# Nanobody design against a bacterial YHS domain-containing protein

Target sequence: MELRFYTENGVAIRGTDPVAYFQQSQPVPGKSEYTYEWMNATWQFASAENRDSFAKNPEKYAPQYGGFCAWAVSRGYTASTQPDAWKIVDGKLYLNYNRQVQKSWEKDIPGNITKANRNWPGVLNKG

Starting nanobody, numbered sequentially along the chain: EVQLVESGGGLVQAGGSLRLSCVASGIEGDLIAMAWYRQPPGNERDWVATIIHHRKKYADSVKGRFTVSRDNAKNTLYLQMNSLEPEDTATYYCWDILYDIWGQGTLVTVSS

Folding the sequences together gives this model.
């Protein structure tokens, strides 16, 4: 089974800088001049510094569940994500479909993470 | 705010057909993961059908008689119910699994 990340036209997570979530605690759009190819996806960053940080340790910054909706994965399917529907839990980045879905996910974060961990990555074969 | 409104319920003779509609509003993009449930009088809510992406699943009691579908241009979920039986009498609810919201229901009464 091949792991896949959420991409649009090959660009991961809508071109949002994954390092900025950790450094700035907010979604920051990446720029096309600061990119890194990893796991068959193009990652974009707001700065060369952030790109270089990601390149040194991608797993530290990459979102859980391939950047697919954490709520959907907990329910056994995949869905897209929005940059503003995010949370870092125990040093790990989780993304959700939108902020309304994020609120549902937040009602039982440990339970939803447990369910999603059980379903991932097998859920990628189901769509 | 996402809202679901069911319609198409009513009184029908056994052997007849009905098509239920569930119109979604406030949806960003396509309907992705949806289900139909029903609650017979005096009983608990039972699963009827699910559509997630391209996959459809049905409860054994309705398989072959009911068909779930959707029209994303209209943000509408459908349940086509054929060969209706008195046991199909229930309030039918749609559920958007992604948003975790339910409609208010539409009553279907199947008379013998």

All structures and binding effects described here come from computation rather than measurement.

## 1. p.Gly29Arg + p.His53Thr

In the starting nanobody, the first baseline, Gly29 in CDR1 grazes target Tyr97, while His53 in CDR2 hydrogen-bonds to the target's Thr78 backbone and rests against its Gly127. The calculation strongly disfavors mutating them to arginine and threonine. No reliable binding pose emerges. Threonine may be too short to reach the target backbone, or arginine may crowd CDR1.

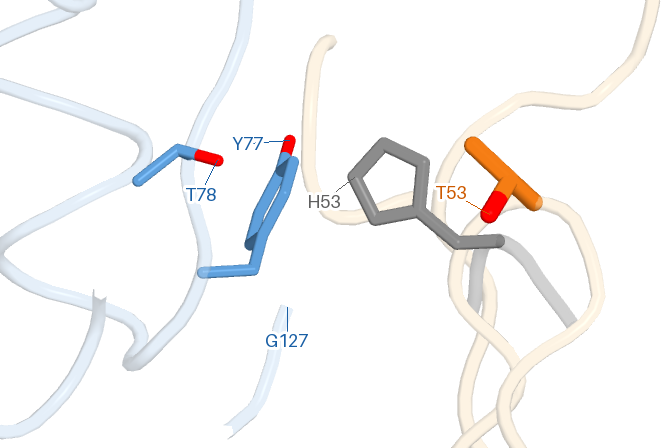
Close-up of p.His53Thr near target Tyr77, Thr78 and Gly127, with the old side chain gray, the new one orange and target residues blue. Each close-up shows one of several predicted models, with close polar atoms joined by dashes; a bond that most other predictions lack is treated as absent in the text.

## 2. p.Leu98Ile + p.Tyr99Leu

Both mutations fall in CDR3. Binder Leu98 makes backbone hydrogen bonds to target Trp71 and Tyr77 and packs against Tyr97 and Val101. Binder Tyr99 hydrogen-bonds to target Asn98 and lies against Gln100 and Val101. By the model, this design is far less likely to bind, and its placement is uncertain. Isoleucine branches beside the backbone and may disturb the bonds there, while leucine lacks tyrosine's ring and hydroxyl.

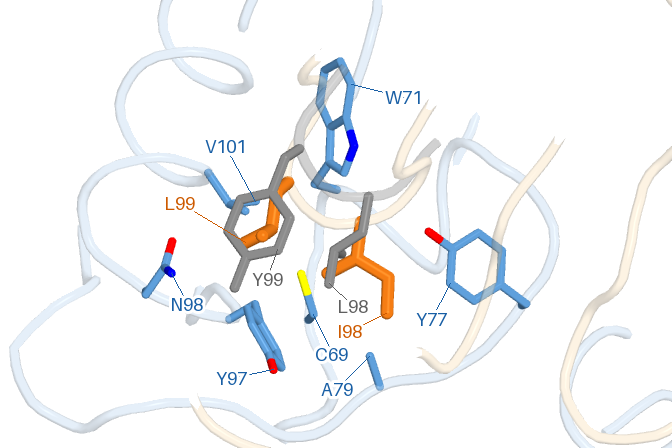
Close-up of p.Leu98Ile + p.Tyr99Leu with target Trp71, Tyr77, Tyr97, Asn98 and Val101.

## 3. p.Glu28Thr + p.Tyr99Leu

Binder Glu28 in CDR1 bonds through its backbone to target Tyr97, and binder Tyr99 engages target Asn98, Gln100 and Val101. The calculation has no real preference between this design and the baseline, which stays.

Thr28 makes no lasting contact, while Leu99 packs against target Tyr97 and forms a backbone hydrogen bond to Gln100. Binder His53 gains a bond to target Thr78, but binder Leu98 loses its bond to target Trp71 and Asp100 stops packing there. Leu99 is tolerable here, casting suspicion on Ile98 in design 2.

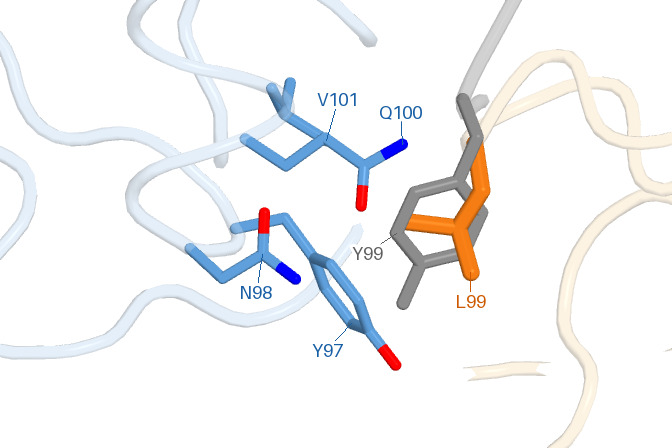
Close-up of p.Tyr99Leu with target Tyr97, Asn98, Gln100 and Val101.

## 4. p.Leu98Met + p.Asp100Glu

In CDR3, Leu98 sits among target Trp71, Tyr77, Tyr97 and Val101, and Asp100 leans on target Trp71. The pair is favored by the calculation and becomes the baseline.

Met98 keeps the backbone bond to target Trp71 and the packing on Tyr97 and Val101, trading the bond to Tyr77 for packing. Glu100 still touches target Trp71 and adds a salt bridge to Arg75. Binder Asp30 also gains a backbone bond to target Tyr97. Glutamate's extra carbon plausibly brings its charge within reach of the arginine, and flexible methionine may settle well between the rings, though neither mutation is tested alone.

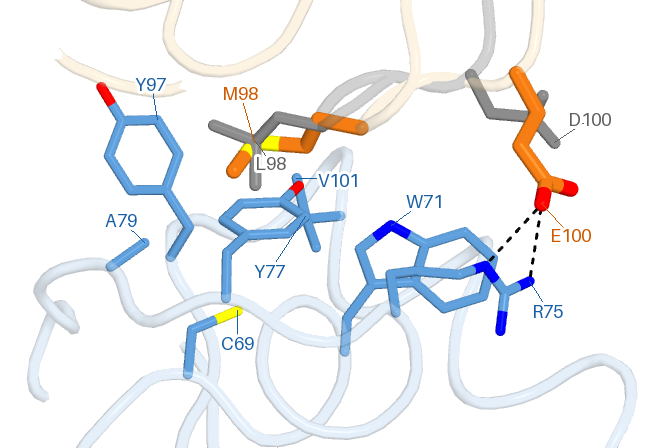
Close-up of p.Leu98Met + p.Asp100Glu with target Trp71, Arg75, Tyr77, Tyr97 and Val101.

## 5. p.Met98Leu + p.Tyr99Leu

Binder Met98 bonds to target Trp71 and packs among Tyr77, Tyr97 and Val101, while binder Tyr99 holds target Asn98, Gln100 and Val101. Two leucines here make binding much less likely, by the model.

Leu98 keeps the packing but lacks the bond, and Leu99 touches only target Tyr97. New contacts from binder Glu28, Ile32 and His53 to target Tyr97, Ala79 and Thr78, respectively, do not compensate. Both leucines were tolerated in design 3, so the drop may partly reflect giving up an advantage of methionine.

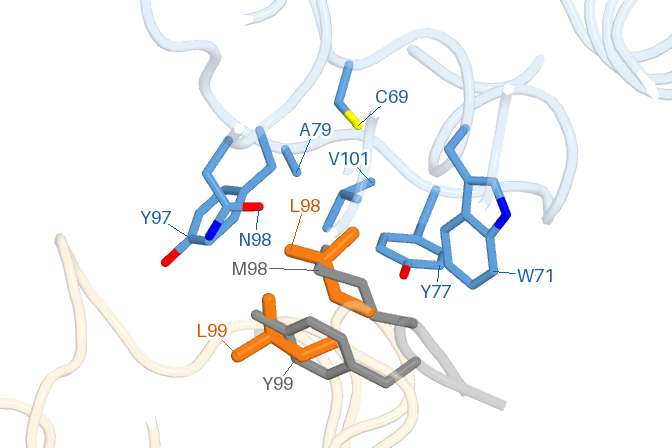
Close-up of p.Met98Leu + p.Tyr99Leu with target Trp71, Tyr77, Tyr97, Asn98 and Val101.

## 6. p.Glu28Asn + p.Arg55Phe

In the current baseline, Glu28 makes backbone bonds to target Asn98 and Gln100. Arg55 in CDR2 packs against target Lys126 and hydrogen-bonds to its backbone. This design is disfavored by the calculation. Asn28 preserves both bonds, whereas Phe55, with no side-chain donor, finds no stable partner. The lost arginine contact is a plausible cause, although removing the charge at binder position 28 could also matter.

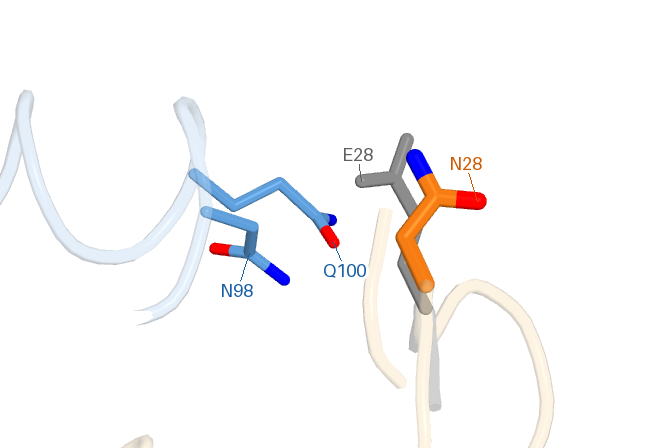
Close-up of p.Glu28Asn with target Asn98 and Gln100.

## 7. p.His53Met + p.Met98Tyr

Binder His53 bonds to the target's Thr78 backbone, and binder Met98 nestles among target Trp71, Tyr77, Tyr97 and Val101. The model rates the variant far less likely to bind and cannot place it with confidence. Methionine cannot donate histidine's hydrogen bond, and a rigid tyrosine may not fit the space that Met98 occupies. Either could be responsible.

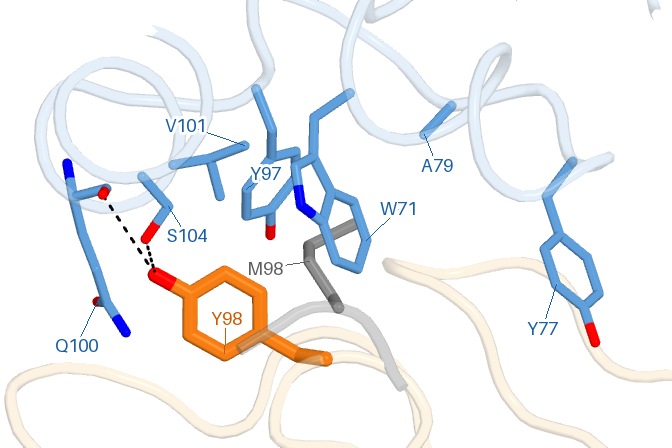
Close-up of p.Met98Tyr with target Trp71, Tyr77, Tyr97 and Val101.

## 8. p.Asp30Tyr + p.Met98Phe

Asp30 in CDR1 bonds through its backbone to target Tyr97, which binder Met98 also touches, along with Trp71, Tyr77 and Val101. Introducing the two aromatics is heavily disfavored by the calculation.

Tyr30 nevertheless keeps the backbone bond, and Phe98 retains methionine's contacts while extending to target Cys69 and Ala72. The contacts do not explain the result. Crowding by the ring or loss of the CDR1 charge is possible.

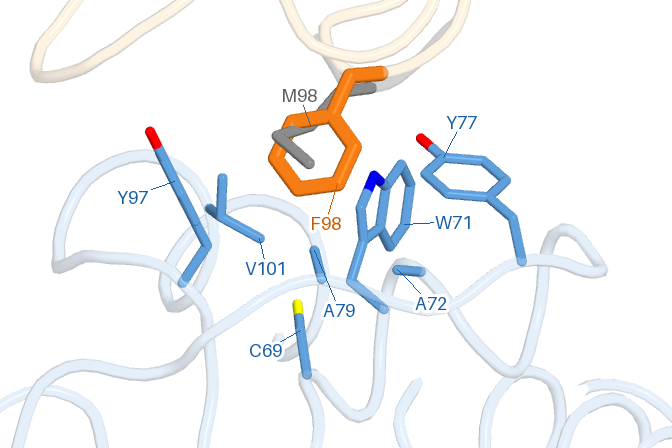
Close-up of p.Met98Phe with target Cys69, Trp71, Ala72, Tyr77, Tyr97 and Val101.

## 9. p.Glu28Tyr + p.Glu100Leu

Binder Glu28 makes backbone bonds to target Asn98 and Gln100, and binder Glu100 rests on target Trp71 while pairing with Arg75. By the model, binding becomes much less likely, with no dependable pose. Leucine cannot form the salt bridge and would put a nonpolar group beside a positive charge. That is a reasonable explanation, but Tyr28 may contribute.

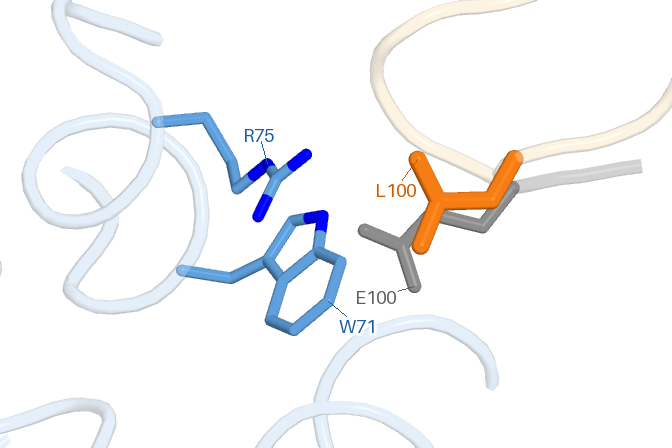
Close-up of p.Glu100Leu with target Trp71 and Arg75.

## 10. p.Ala33Pro + p.Ile52Leu

Ala33 in CDR1 and Ile52 in CDR2 both press against target Tyr77. The calculation sharply disfavors this pair and yields no convincing complex. Proline removes a backbone NH and restricts the chain, which could distort the surface facing the tyrosine. Leucine is the milder change, though its effect cannot be separated.

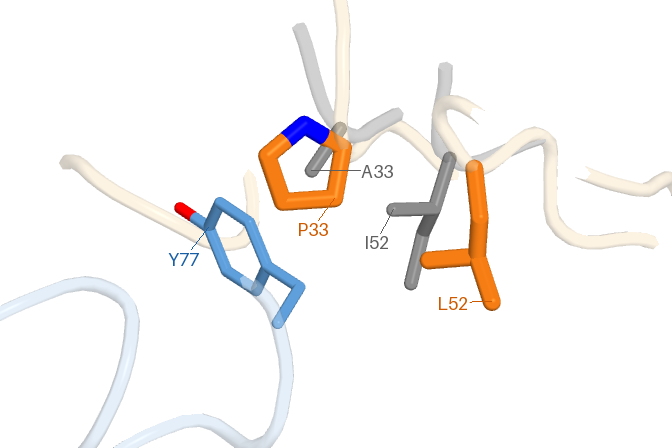
Close-up of p.Ala33Pro + p.Ile52Leu near target Tyr77, overlaid on the baseline pose.

## 11. p.Glu28Asn + p.Met98Ile

Binder Glu28 bonds to target Asn98 and Gln100, while binder Met98 contacts target Trp71, Tyr77, Tyr97 and Val101. This combination is far less likely to bind, according to the model, and its pose is unresolved. Asn28 kept its bonds in design 6, whereas both designs containing Ile98 lack a credible pose. Branching next to the backbone probably suits this site poorly.

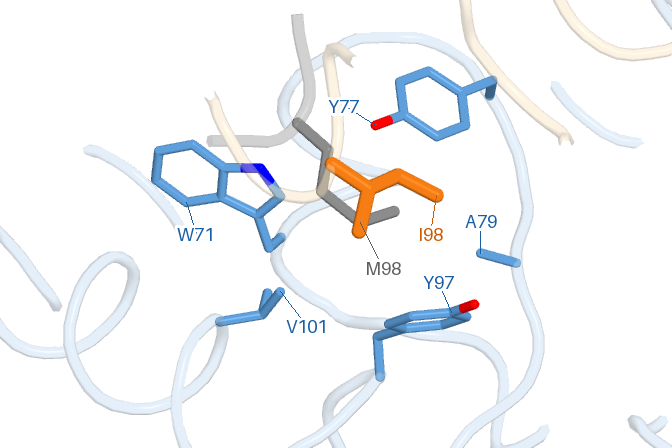
Close-up of p.Met98Ile with target Trp71, Tyr77, Tyr97 and Val101.

## 12. p.Gly29Ala + p.Tyr99Phe

Binder Gly29 only brushes target Tyr97. Binder Tyr99 bonds to target Asn98 and packs against Gln100 and Val101. The modelled likelihood of binding is essentially unchanged, and the baseline is kept.

Ala29 has no persistent contact. Phe99 loses the hydrogen bond but keeps the packing and adds target Tyr97, whose backbone-bonding partner in the binder switches from Asp30 to Glu28. The ring appears able to serve without its hydroxyl.

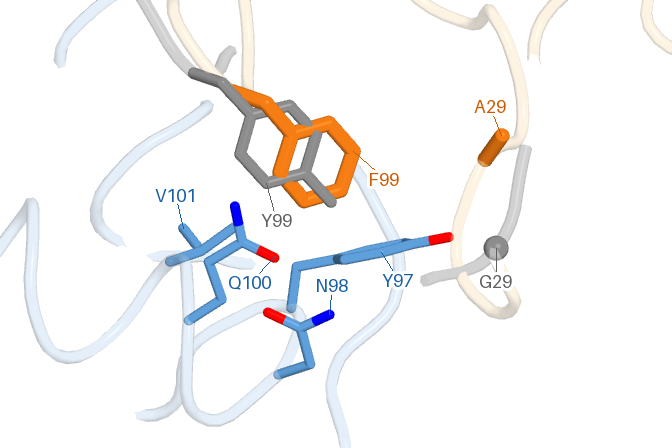
Close-up of p.Gly29Ala + p.Tyr99Phe with target Tyr97, Asn98, Gln100 and Val101.

## 13. p.Arg55Gly + p.Tyr99Ser

Binder Arg55 contacts target Lys126, and binder Tyr99 spans target Asn98, Gln100 and Val101. Shrinking both is strongly disfavored by the calculation, which settles on no clear pose. Glycine removes the CDR2 side chain, and serine offers a hydroxyl with little reach or packing surface. Weakening two parts of the interface together probably costs too much.

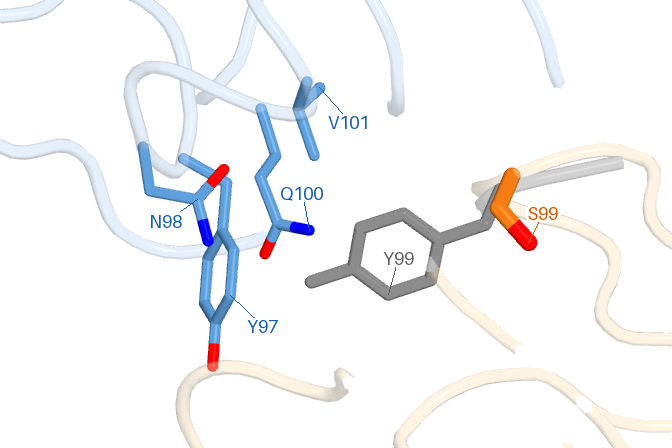
Close-up of p.Tyr99Ser with target Tyr97, Asn98, Gln100 and Val101, overlaid on the baseline pose.

## 14. p.Glu28Asp + p.His53Asn

Binder Glu28 uses its backbone to bond with target Asn98 and Gln100, and binder His53 bonds to the target's Thr78 backbone. By the model, this design is far more likely to bind, and it takes over as the baseline.

Asp28 and Asn53 make the same bonds as their predecessors, so the contacts do not account for the gain. Aspartate keeps the charge on a shorter, less flexible side chain, and asparagine is a compact donor that may suit the target backbone better. Their separate contributions are unknown.

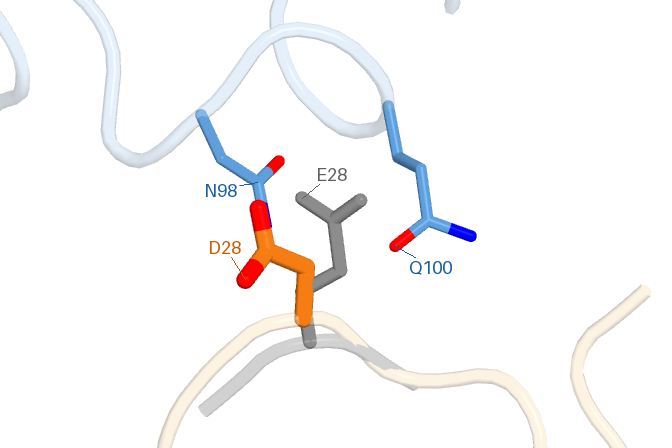
Close-up of p.Glu28Asp with target Asn98 and Gln100.

## 15. p.Asp28Tyr + p.Ile52Gly

Binder Asp28 makes backbone bonds to target Asn98 and Gln100, and binder Ile52 lies against target Tyr77. The calculation neither favors nor disfavors the pair, so the baseline stands.

Tyr28 bonds through its backbone to target Tyr97 instead, and Gly52 only skims target Tyr77 and Gly127. Binder Ile32 and Met98 stop packing on target Tyr77, but Ile32 reaches target Ala79, and binder Asn53 gains bonding and packing with target Thr78. This rearrangement may offset the losses. It also points toward Leu100 and Pro33 as the likelier problems in designs 9 and 10.

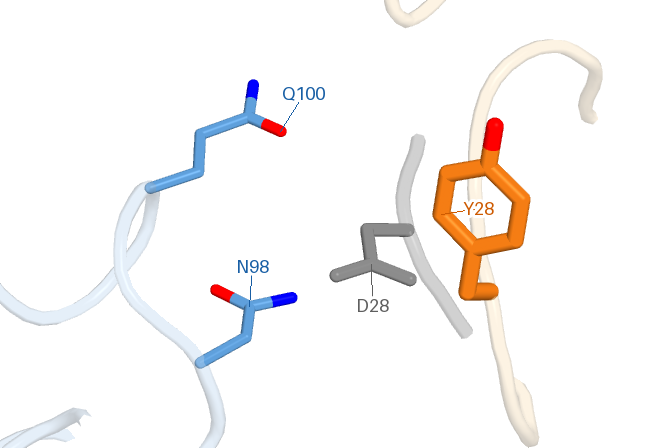
Close-up of p.Asp28Tyr with target Asn98 and Gln100.

## 16. p.Asp28Thr + p.Met98Glu

Binder Asp28 bonds to target Asn98 and Gln100, while binder Met98 sits among target Trp71, Tyr77, Tyr97 and Val101. The model finds the design much less likely to bind and offers no trustworthy pose. Thr28 was tolerated in design 3, so the likelier cause is Glu98, which would bury a charge in largely nonpolar surroundings.

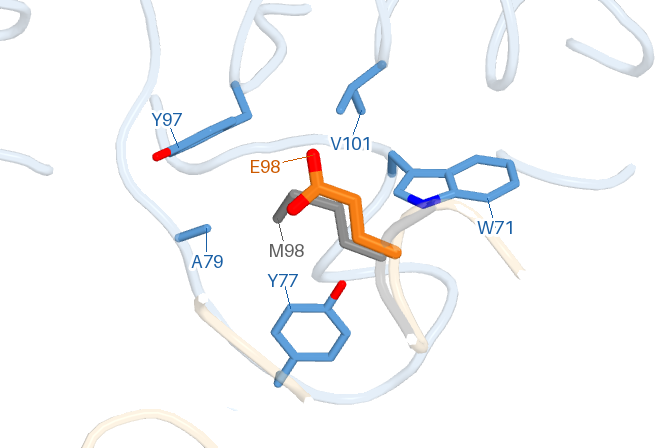
Close-up of p.Met98Glu with target Trp71, Tyr77, Tyr97 and Val101, overlaid on the baseline pose.

## Final design and target preferences

Design 14 is the best overall, carrying p.Glu28Asp + p.His53Asn + p.Leu98Met + p.Asp100Glu. The calculation strongly favors it over the starting nanobody and predicts its interface with confidence.

Final sequence: EVQLVESGGGLVQAGGSLRLSCVASGIDGDLIAMAWYRQPPGNERDWVATIINHRKKYADSVKGRFTVSRDNAKNTLYLQMNSLEPEDTATYYCWDIMYEIWGQGTLVTVSS

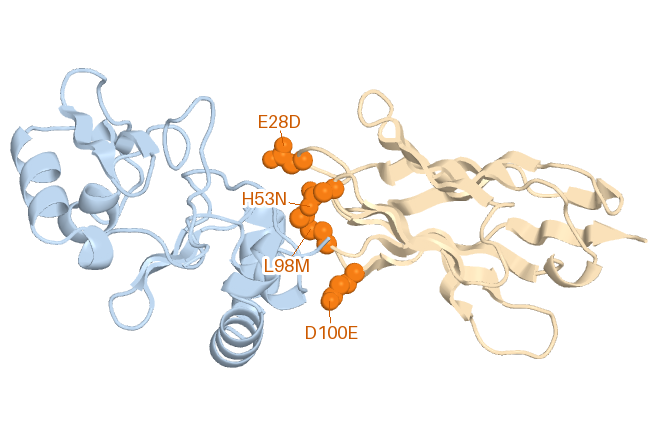
The whole final complex, with the target pale blue, the binder pale orange and side chains that differ from the start as orange spheres.

In CDR3, the predictions favor a flexible, nonpolar methionine at position 98, among target Trp71, Tyr77, Tyr97 and Val101. Position 99 suits an aromatic ring against target Gln100 and Val101, with the hydroxyl apparently optional. Position 100 suits a glutamate long enough to reach target Arg75.

In CDR2, they favor a compact donor, Asn53, facing the target's Thr78 backbone, and retaining Arg55, which now bonds to the target's Gly127 backbone. Binder Ile32, Ala33 and Ile52 cover target Tyr77, although Ile52 seems replaceable. In CDR1, Gly26, Asp28 and Asp30 hydrogen-bond through their backbones to target Tyr97, Asn98 and Gln100, which may explain why position 28 accepts varied side chains.

Since every mutation was tried in a pair, the cautions are inferences. The predictions argue against isoleucine, aromatic rings or a negative charge at binder position 98, a very small residue at 99, a nonpolar one at 100, proline at 33, and giving up the hydrogen-bond donors at 53 and 55.